# Side-chain swaps at the interface of an antibody Fv and E285

The target is the bacterial protein E285, or possibly one domain of it: MNGIKALAASLNDLHQQMVLAYTPIVQDIIQSGSQDVQEIEHTLDHLLTCAGHPQGLLLFKSLCRHYYGIDPAAAAQHVHFYREWYEDQESEVRRSG

The starting binder is an antibody Fv: VH: EVQLVQSGAEVKKPGESLKISCKGSGYTFDDYPISWVRQMPGKGLEWMGFIFLEEDVINYAPSFQGQVTISADKSISTAYLQWSSLKASDTAMYYCARLVLEGTKTRIDSWGQGTLVTVSS VL: DIQMTQSPSSLSASVGDRVTITCRASQSISSYLAWYQQKPGKAPKLLIYAADYLESGVPSRFSGSGSGTDFTLTISSLQPEDFATYYCQQLRFTPLTFGQGTKVEIK

Here is the predicted structure of the unmutated complex.
């Protein structure tokens, strides 16, 4: 029962829609063995916006893994951006309310 | 400075077509979805839909599906809202707005000045 | 579609009053909620996002709270420039629906 509802809710979820849009792009990069650094980094930057969603994080990690085989230092830099975006923001002081 | 500049006010008759524009500047236009929002005279805000510019994915609110067309020309950092045949009930203010996706921090952080569309016989 | 219901639809208040506006979602939206202020003839302006984060440049008298289905915007001491219409918006599921608005007027 909840599996059908979860799938339907997932299709309307804003970040899931972005994940669905990027899934074939990431798969094509990995499956073709692409070494197009400009495309890979552009895609990682967009995936970062949805990497707070679990499926978005999975895509981000898989592309980072592919990129690590090309430029380990640049791939590590994108992992650093994720930590700045999500882990450092979790330590930010919330405003009083 | 993030800016969204919309085309000027329009006065139209029922049955006419119309295409209004929203030009973004001060940021990488393709990196952020553009939403369209309607506000009928004296009424609240209605989300019409958005376009994911990089992905070329368009999502319409159900009440606007088939009623308008959302599009963009990325080469000139411009989004469009278009009617093939205007109705008097299309009389409203139309805003374009930049959507920032950031998990729970997702928000519309910048709005165009609005385009007033008046449709009367 | 997720319906967003604001209460009250309008209110009258004096400068210095504490004002509370509520927004209820028809199903859970976690904290995917923003608040906007709109003055007549002007575009809306973002006040609060993620239910309780204050947008840069917004005065600290504005605060937000809530998660799930029930959310609150509070103005701790109403100022003359705060007389406007306020909207909530859920940003978790498309369509990204707005509440119907709350007009805050001078008593």

Numbering runs sequentially along each chain and follows no antibody scheme. Binder residues carry the label VH or VL, and residues without either label belong to the target. All structures and binding effects described here are inferred by computation, not observed in experiments.

The site is largely helical. In the starting model, the nonpolar side chains of target Leu14 and Met18 meet a cluster formed by VH Phe50, VH Phe52, VH Leu101 and VL Leu96. Acidic residues of CDR-H1 and CDR-H2 face Tyr22, His42 and His46, while CDR-H3 reaches His15, Trp85, Gln89 and Glu92. CDR-L3 forms backbone hydrogen bonds with Asn12 and Leu14, and CDR-L2 lies beside the target's C-terminal tail near Arg94. Each trial applies one or more swaps to the best design so far, called the incumbent, and is judged against it.

## The VH loops and the target helices

Trial 1 makes the CDR-H3 swap VH p.Gly103Asp, and the variant is level with the incumbent in silico. The backbone hydrogen bond from this position to His15 persists, and the new aspartate rests against target Gly52. Elsewhere, VH Phe52 picks up Gln17, and contact with Ala9 passes from VL Phe93 to VH Val57 and VH Asn59. There is evidently room for a side chain here, but this short acid brings no net benefit, and the starting design remains the incumbent.

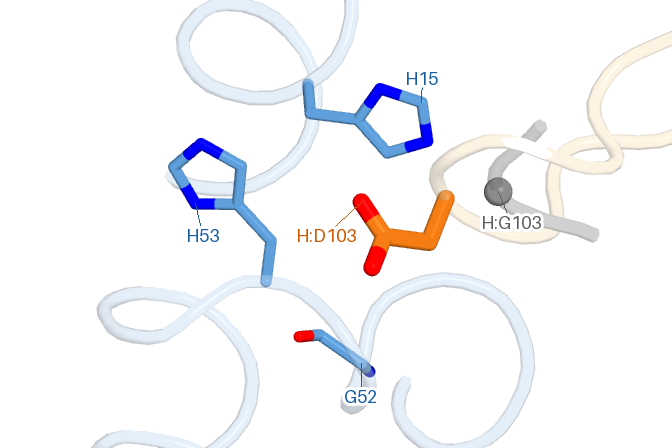
VH p.Gly103Asp is shown with target His15, Gly52 and His53, with the old side chain in gray, the new one in orange and target residues in blue. Dashes in these pictures mark polar contacts in a single prediction; a bond that most other predictions lack is treated as absent in the text.

Trial 2 introduces VH p.Leu101Ile in the same loop and yields a predicted gain. The leucine lies against Leu14 and Met18; the isoleucine keeps both and also reaches His15. Isoleucine branches closer to the backbone, so the same nonpolar volume probably fits this stretch of helix more closely. VH Phe52 also gains contact with Gln17. The gain comes although this model lacks the VH Thr106 hydrogen bond to His15, the VL Arg92 salt bridge to Asp13 and the VL Leu96 contact with Leu14. The swap is carried forward.

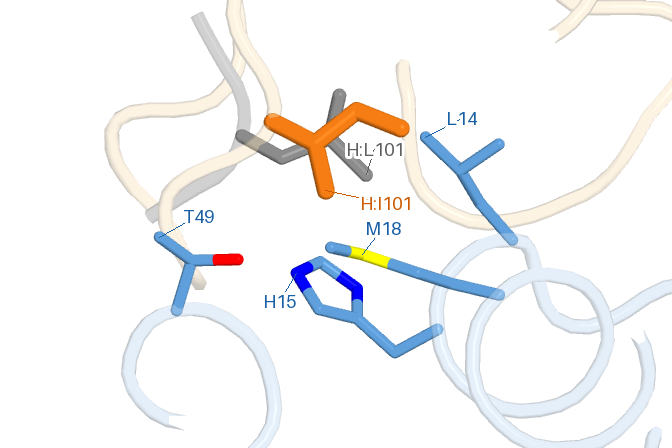
VH p.Leu101Ile is shown with target Leu14, His15, Met18 and Thr49.

In trial 3, VH p.Leu99Gly underperforms in silico. The leucine, at the base of CDR-H3, only grazes Leu14, yet the glycine variant cannot be placed reliably on the target. So little direct contact does not explain the loss. One possibility is that the leucine supports the loop from within, whereas glycine leaves a gap and frees the backbone. The leucine stays.

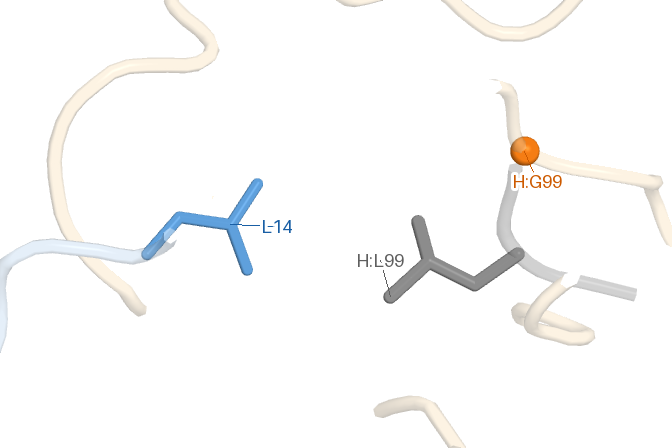
VH p.Leu99Gly is shown beside target Leu14.

Trial 4 places VH p.Glu54Tyr in CDR-H2, and the modelled interface improves greatly. In the incumbent, the glutamate touches and hydrogen-bonds to His42 alone. The tyrosine fits against Tyr22, Ile25, His42 and His46 and forms a hydrogen bond with Thr43. Its ring offers a broad surface to aromatic and aliphatic neighbours while its hydroxyl retains polar character, which likely suits this mixed pocket better than a carboxylate does. Nearby, VH Phe52 exchanges Gln17 for His46, and VH Phe50 and VH Glu55 both gain contact with Met18. This variant becomes the incumbent.

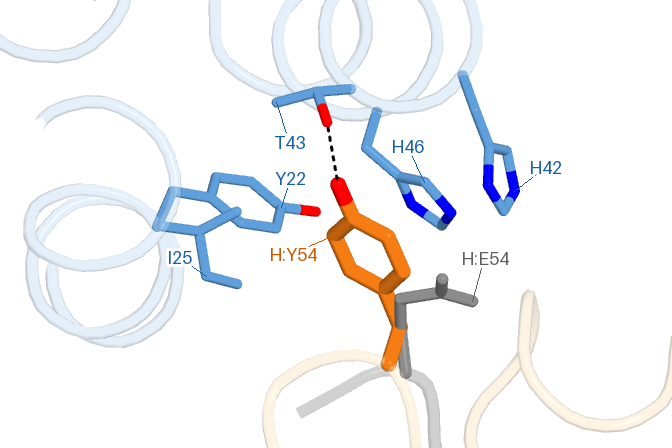
VH p.Glu54Tyr is shown among target Tyr22, Ile25, His42, Thr43 and His46.

Trial 5 shortens a CDR-H3 acid through VH p.Glu102Asp, with no appreciable predicted change. Both side chains lean on Trp85, and the aspartate adds a hydrogen bond to it. A new hydrogen bond may be worth little when its partners must give up bonds to water to form it. The glutamate is retained.

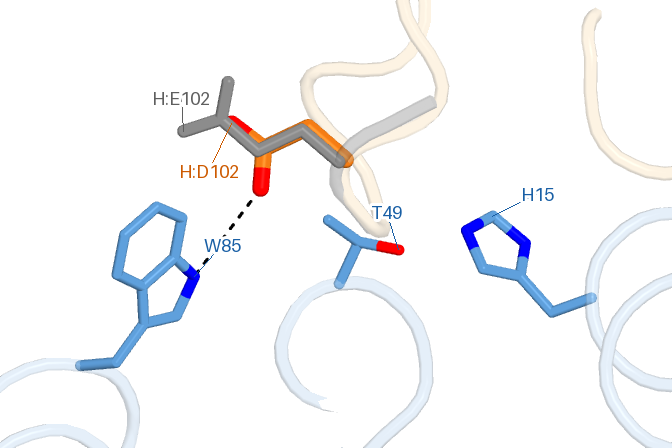
VH p.Glu102Asp is shown with target His15, Thr49 and Trp85.

## Polar contacts around the nonpolar patch

Trial 6 combines VH p.Asp31Gln, VH p.Glu102Gly and VL p.Arg92Tyr, and the result is a large predicted loss. In the incumbent, VH Asp31 of CDR-H1 hydrogen-bonds to His42 and His46, and VH Glu102 rests on Trp85. VL Arg92 of CDR-L3 forms a salt bridge with Asp13 and a backbone hydrogen bond with Leu14. The variant has no dependable bound arrangement, so its contacts cannot be read. Removing charged side chains from separate parts of the interface may loosen several anchors at once, but the loss cannot be assigned to any one swap. None is kept.

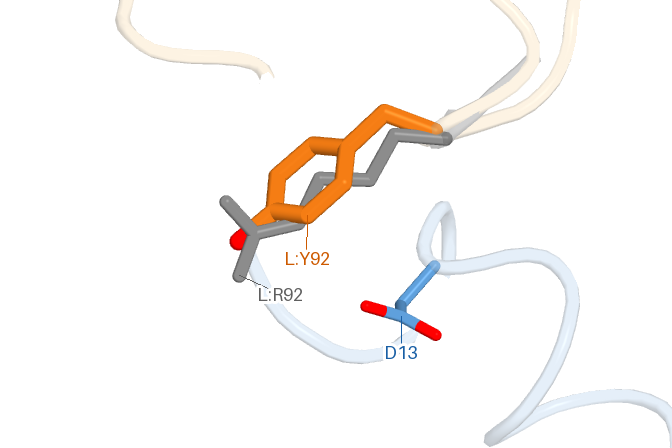
VL p.Arg92Tyr is shown near target Asp13, with the variant superimposed on the earlier design's pose.

With VL p.Thr94His in trial 7, the modelled interface deteriorates. Locally, this CDR-L3 position keeps its backbone hydrogen bond to Asn12 and its hydrogen bond to Gln17, and the histidine adds contact with Leu14. The losses appear in the other chain, where VH Phe50 and VH Glu55 part from Met18 and VH Glu55 no longer hydrogen-bonds to Tyr22. The larger ring may shift how the helix sits against CDR-H2. The threonine stays.

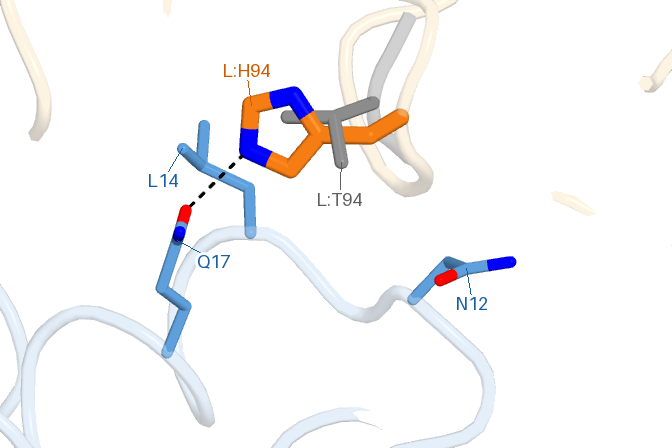
VL p.Thr94His is shown with target Asn12, Leu14 and Gln17.

Trial 8 tests VL p.Asp52Val in CDR-L2, and the prediction is essentially unchanged. In this model of the incumbent, the aspartate merely brushes Arg95 and Ser96, and the valine makes no lasting contact with the target. The polar tail appears to offer little to a small nonpolar side chain. The swap is not adopted.

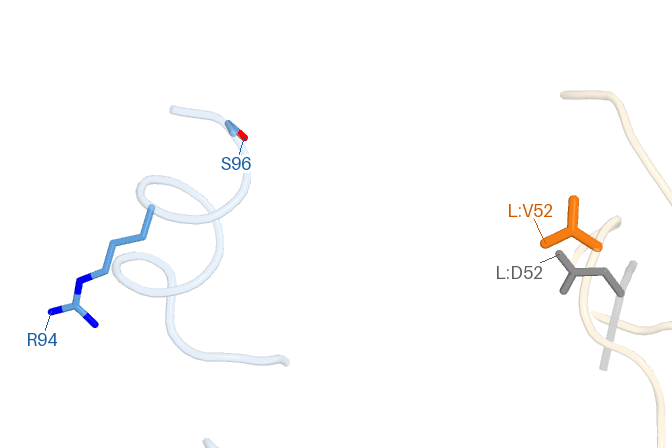
VL p.Asp52Val is shown with target Arg94 and Ser96.

## CDR-H2 and the helix around Met18

In trial 9, VH p.Glu55Ile outperforms the incumbent in silico. The glutamate lies across Met18, Ala21 and Tyr22 and hydrogen-bonds to Tyr22. The isoleucine covers the same residues without that bond. Because this surface is mostly nonpolar, the likely benefit is that it can now be covered without drawing a charged group out of water. The isoleucine is carried forward.

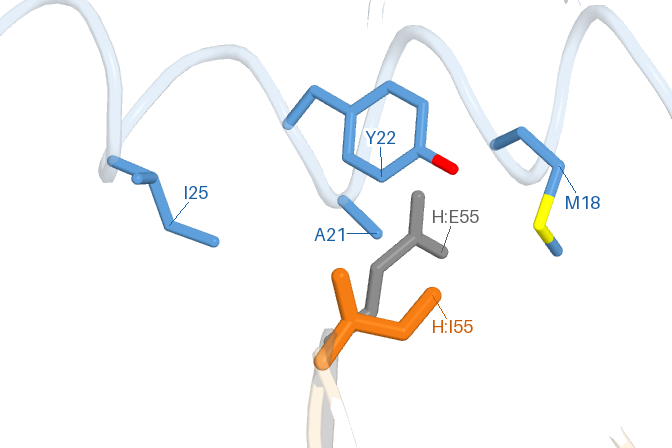
VH p.Glu55Ile is shown with target Met18, Ala21, Tyr22 and Ile25.

Trial 10 makes the swap VH p.Asn59Leu, which is neutral in silico. The asparagine hydrogen-bonds to Gln17, whereas the leucine only skims it, and VL Thr94 gains contact with Leu14. These changes may offset each other, or the hydrogen bond may contribute little to begin with. The incumbent keeps its asparagine.

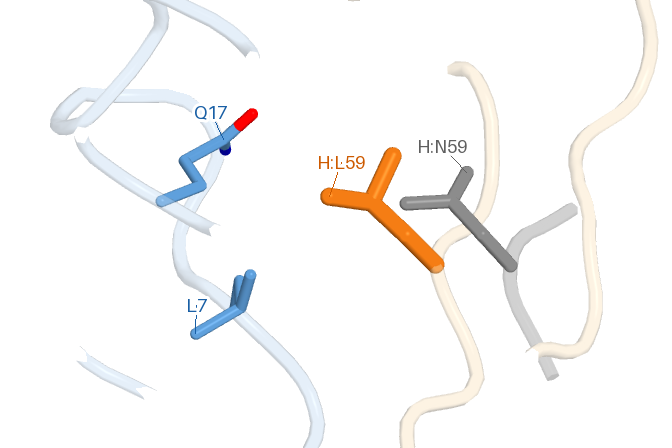
VH p.Asn59Leu is shown with target Leu7 and Gln17.

Trial 11 introduces VH p.Phe52Met, and the modelled interface deteriorates sharply. The phenylalanine spans Met18 and His46, linking two helical segments of the target. The methionine retains only Met18, and neighbouring VH Ile55 loses its own contact with that residue. Nonpolar character alone seems insufficient here: a flat, rigid ring probably fills the space and organizes nearby side chains in a way that a flexible chain cannot. The phenylalanine stays.

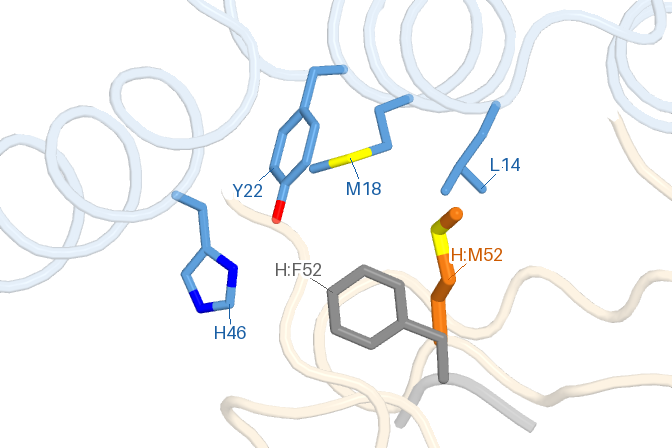
VH p.Phe52Met is shown among target Leu14, Met18, Tyr22 and His46.

## The target's tail and the surface around Leu14 and His15

Trial 12, VL p.Tyr53Leu, gives neither a predicted gain nor a loss. The CDR-L2 tyrosine lies against Arg94, and the leucine finds no stable partner on the target. Aromatic rings often pair well with arginine, but this pairing at the edge of the site appears to be dispensable. The incumbent is unchanged.

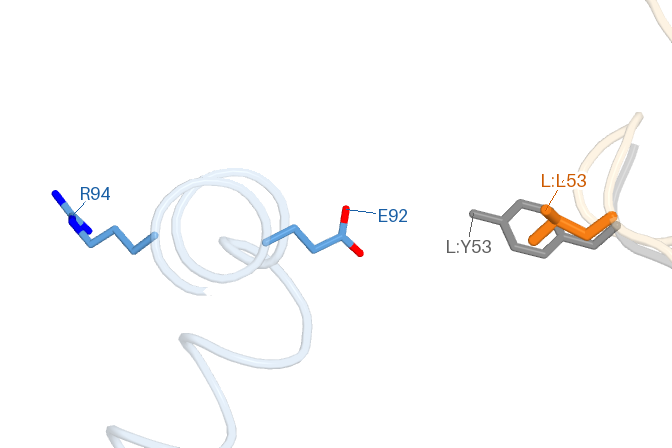
VL p.Tyr53Leu is shown with target Glu92 and Arg94.

In trial 13, VL p.Asp52Ser performs on a par with the incumbent in silico. Here the aspartate is modelled with a salt bridge to Arg94 and backbone hydrogen bonding to Ser96, while the serine holds no consistent contact. The same aspartate hardly reaches the tail in the comparison for trial 8. This variability suggests a mobile tail whose contacts count for little, even when they look extensive in one model. The aspartate remains.

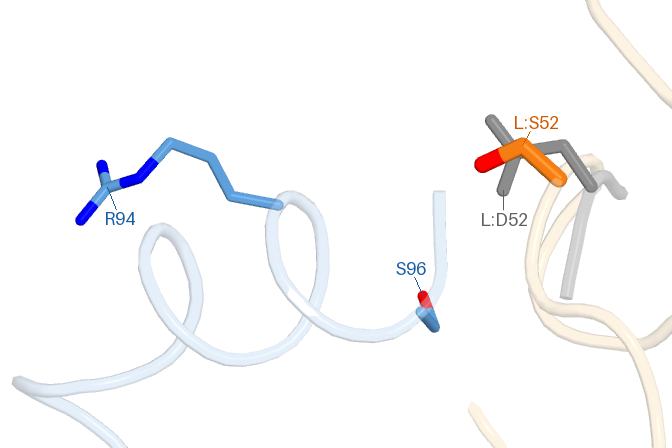
VL p.Asp52Ser is shown with target Arg94 and Ser96.

Trial 14 applies VH p.Phe50Leu in CDR-H2, and the variant underperforms by a wide margin in silico. The phenylalanine presses against Leu14, which the smaller leucine scarcely reaches. VH Phe52 now contacts Leu14 and loses His46, and VH Ile55 loses Met18. A plausible reading is that the neighbouring ring moves toward the vacated space at the expense of its usual packing. The same His46 and Met18 contacts disappear in trial 11, suggesting that the two phenylalanines work as a unit. The swap is rejected.

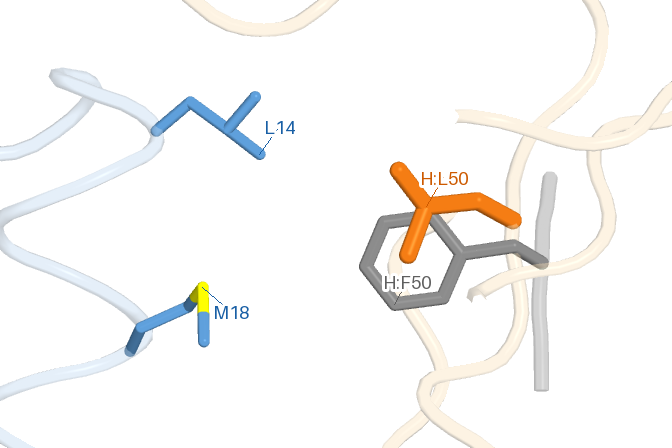
VH p.Phe50Leu is shown with target Leu14 and Met18.

Trial 15 tests VL p.Tyr53Glu and leaves the modelled interface about as good as before. The contact with Arg94 disappears, and the new carboxylate sits near the like charge of Glu92. Any repulsion is apparently small, perhaps because water screens the charges at this edge. The swap is not carried forward.

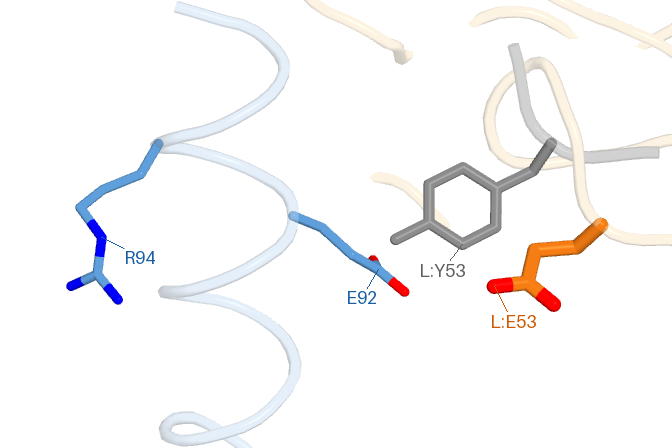
VL p.Tyr53Glu is shown with target Glu92 and Arg94.

Trial 16 combines VH p.Gly103Glu, VL p.Tyr53Phe and VL p.Arg92Leu, and the result is a predicted gain. VH Glu103 keeps the glycine's backbone hydrogen bond to His15 and settles among His15, Cys50, Gly52, His53 and Tyr86. It hydrogen-bonds to the backbone of Gly52 and His53 and to the His53 side chain, while its own backbone pairs with that of Thr49. VH Thr106 also regains its hydrogen bond to His15. VL Phe53 preserves the contact with Arg94, and VL Leu92 gives up the Asp13 salt bridge but keeps the backbone bond to Leu14.

Glutamate is longer than the aspartate of trial 1, which may let it reach hydrogen-bond donors in the target loop that the shorter acid misses. The new contacts cluster there, but no variant isolates any of these swaps, so the gain belongs to the set. All three enter the incumbent.

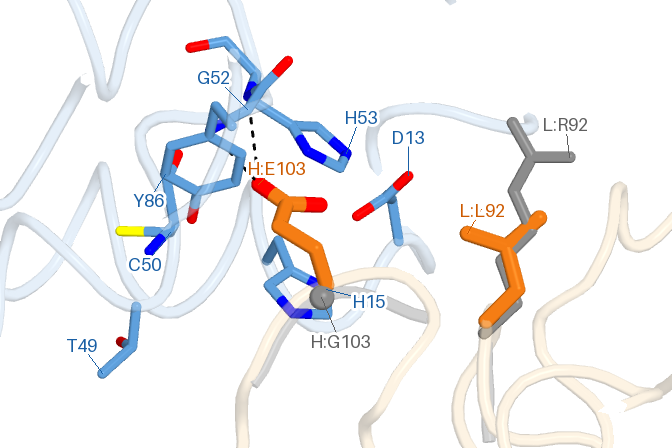
VH p.Gly103Glu and VL p.Arg92Leu are shown with target Asp13, His15, Thr49, Cys50, Gly52, His53 and Tyr86.

Trial 17 makes the CDR-L2 swap VL p.Leu54Asp, with no clear predicted effect. The leucine has only a glancing contact with Ser96, and the aspartate has no persistent one. VH Glu103 loses its packing against His53 without an evident cost. The leucine is retained.

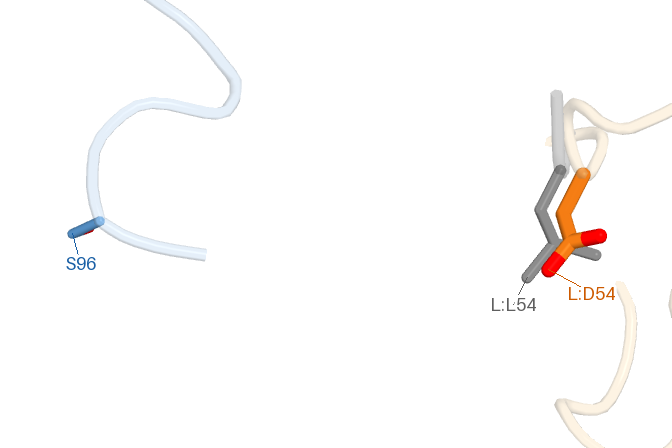
VL p.Leu54Asp is shown beside target Ser96.

## The interface as a whole

The best design overall is the one from trial 16. It carries VH p.Glu54Tyr, VH p.Glu55Ile, VH p.Leu101Ile, VH p.Gly103Glu, VL p.Tyr53Phe and VL p.Arg92Leu. It far outperforms the starting design in silico, and its interface is predicted with confidence.

Its sequence is: VH: EVQLVQSGAEVKKPGESLKISCKGSGYTFDDYPISWVRQMPGKGLEWMGFIFLYIDVINYAPSFQGQVTISADKSISTAYLQWSSLKASDTAMYYCARLVIEETKTRIDSWGQGTLVTVSS VL: DIQMTQSPSSLSASVGDRVTITCRASQSISSYLAWYQQKPGKAPKLLIYAADFLESGVPSRFSGSGSGTDFTLTISSLQPEDFATYYCQQLLFTPLTFGQGTKVEIK

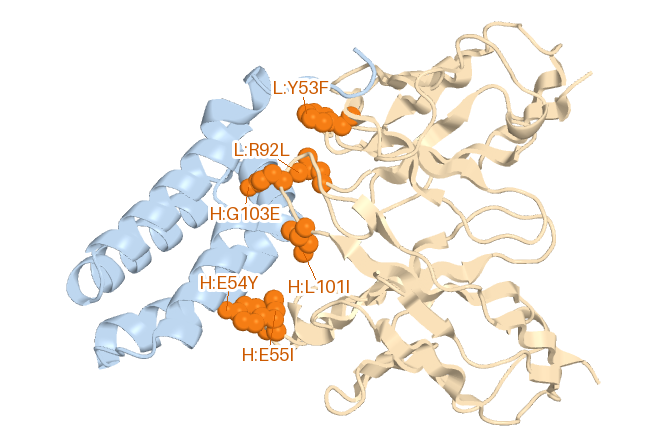
The whole final complex is shown with the target in pale blue, the binder in pale orange and the side chains that differ from the start as orange spheres.

The predictions favor a binder whose VH loops closely cover the nonpolar surface running from Leu14 through Met18 to Tyr22. That means aromatic rings at VH Phe50 and VH Phe52, branched nonpolar side chains at VH Ile55 and VH Ile101, and a ring with a polar tip at VH Tyr54, between Tyr22, His42, Thr43 and His46. Around this core, the favored design keeps VH Asp31 against His42 and His46, a compact VL Thr94, and the CDR-L3 backbone bonds to Asn12 and Leu14. It also extends VH Glu103 toward Gly52 and His53, a choice supported only in combination with VL Phe53 and VL Leu92.

The predictions disfavor trading either core phenylalanine for the nonaromatic side chains tried, replacing VH Leu99 with glycine, placing histidine at VL position 94, and making the combined swaps of trial 6. They are largely indifferent to single swaps at VL positions 52 to 54, which face the target's tail. For this target, they reward close fit against the helices more consistently than an extra hydrogen bond or salt bridge at the rim.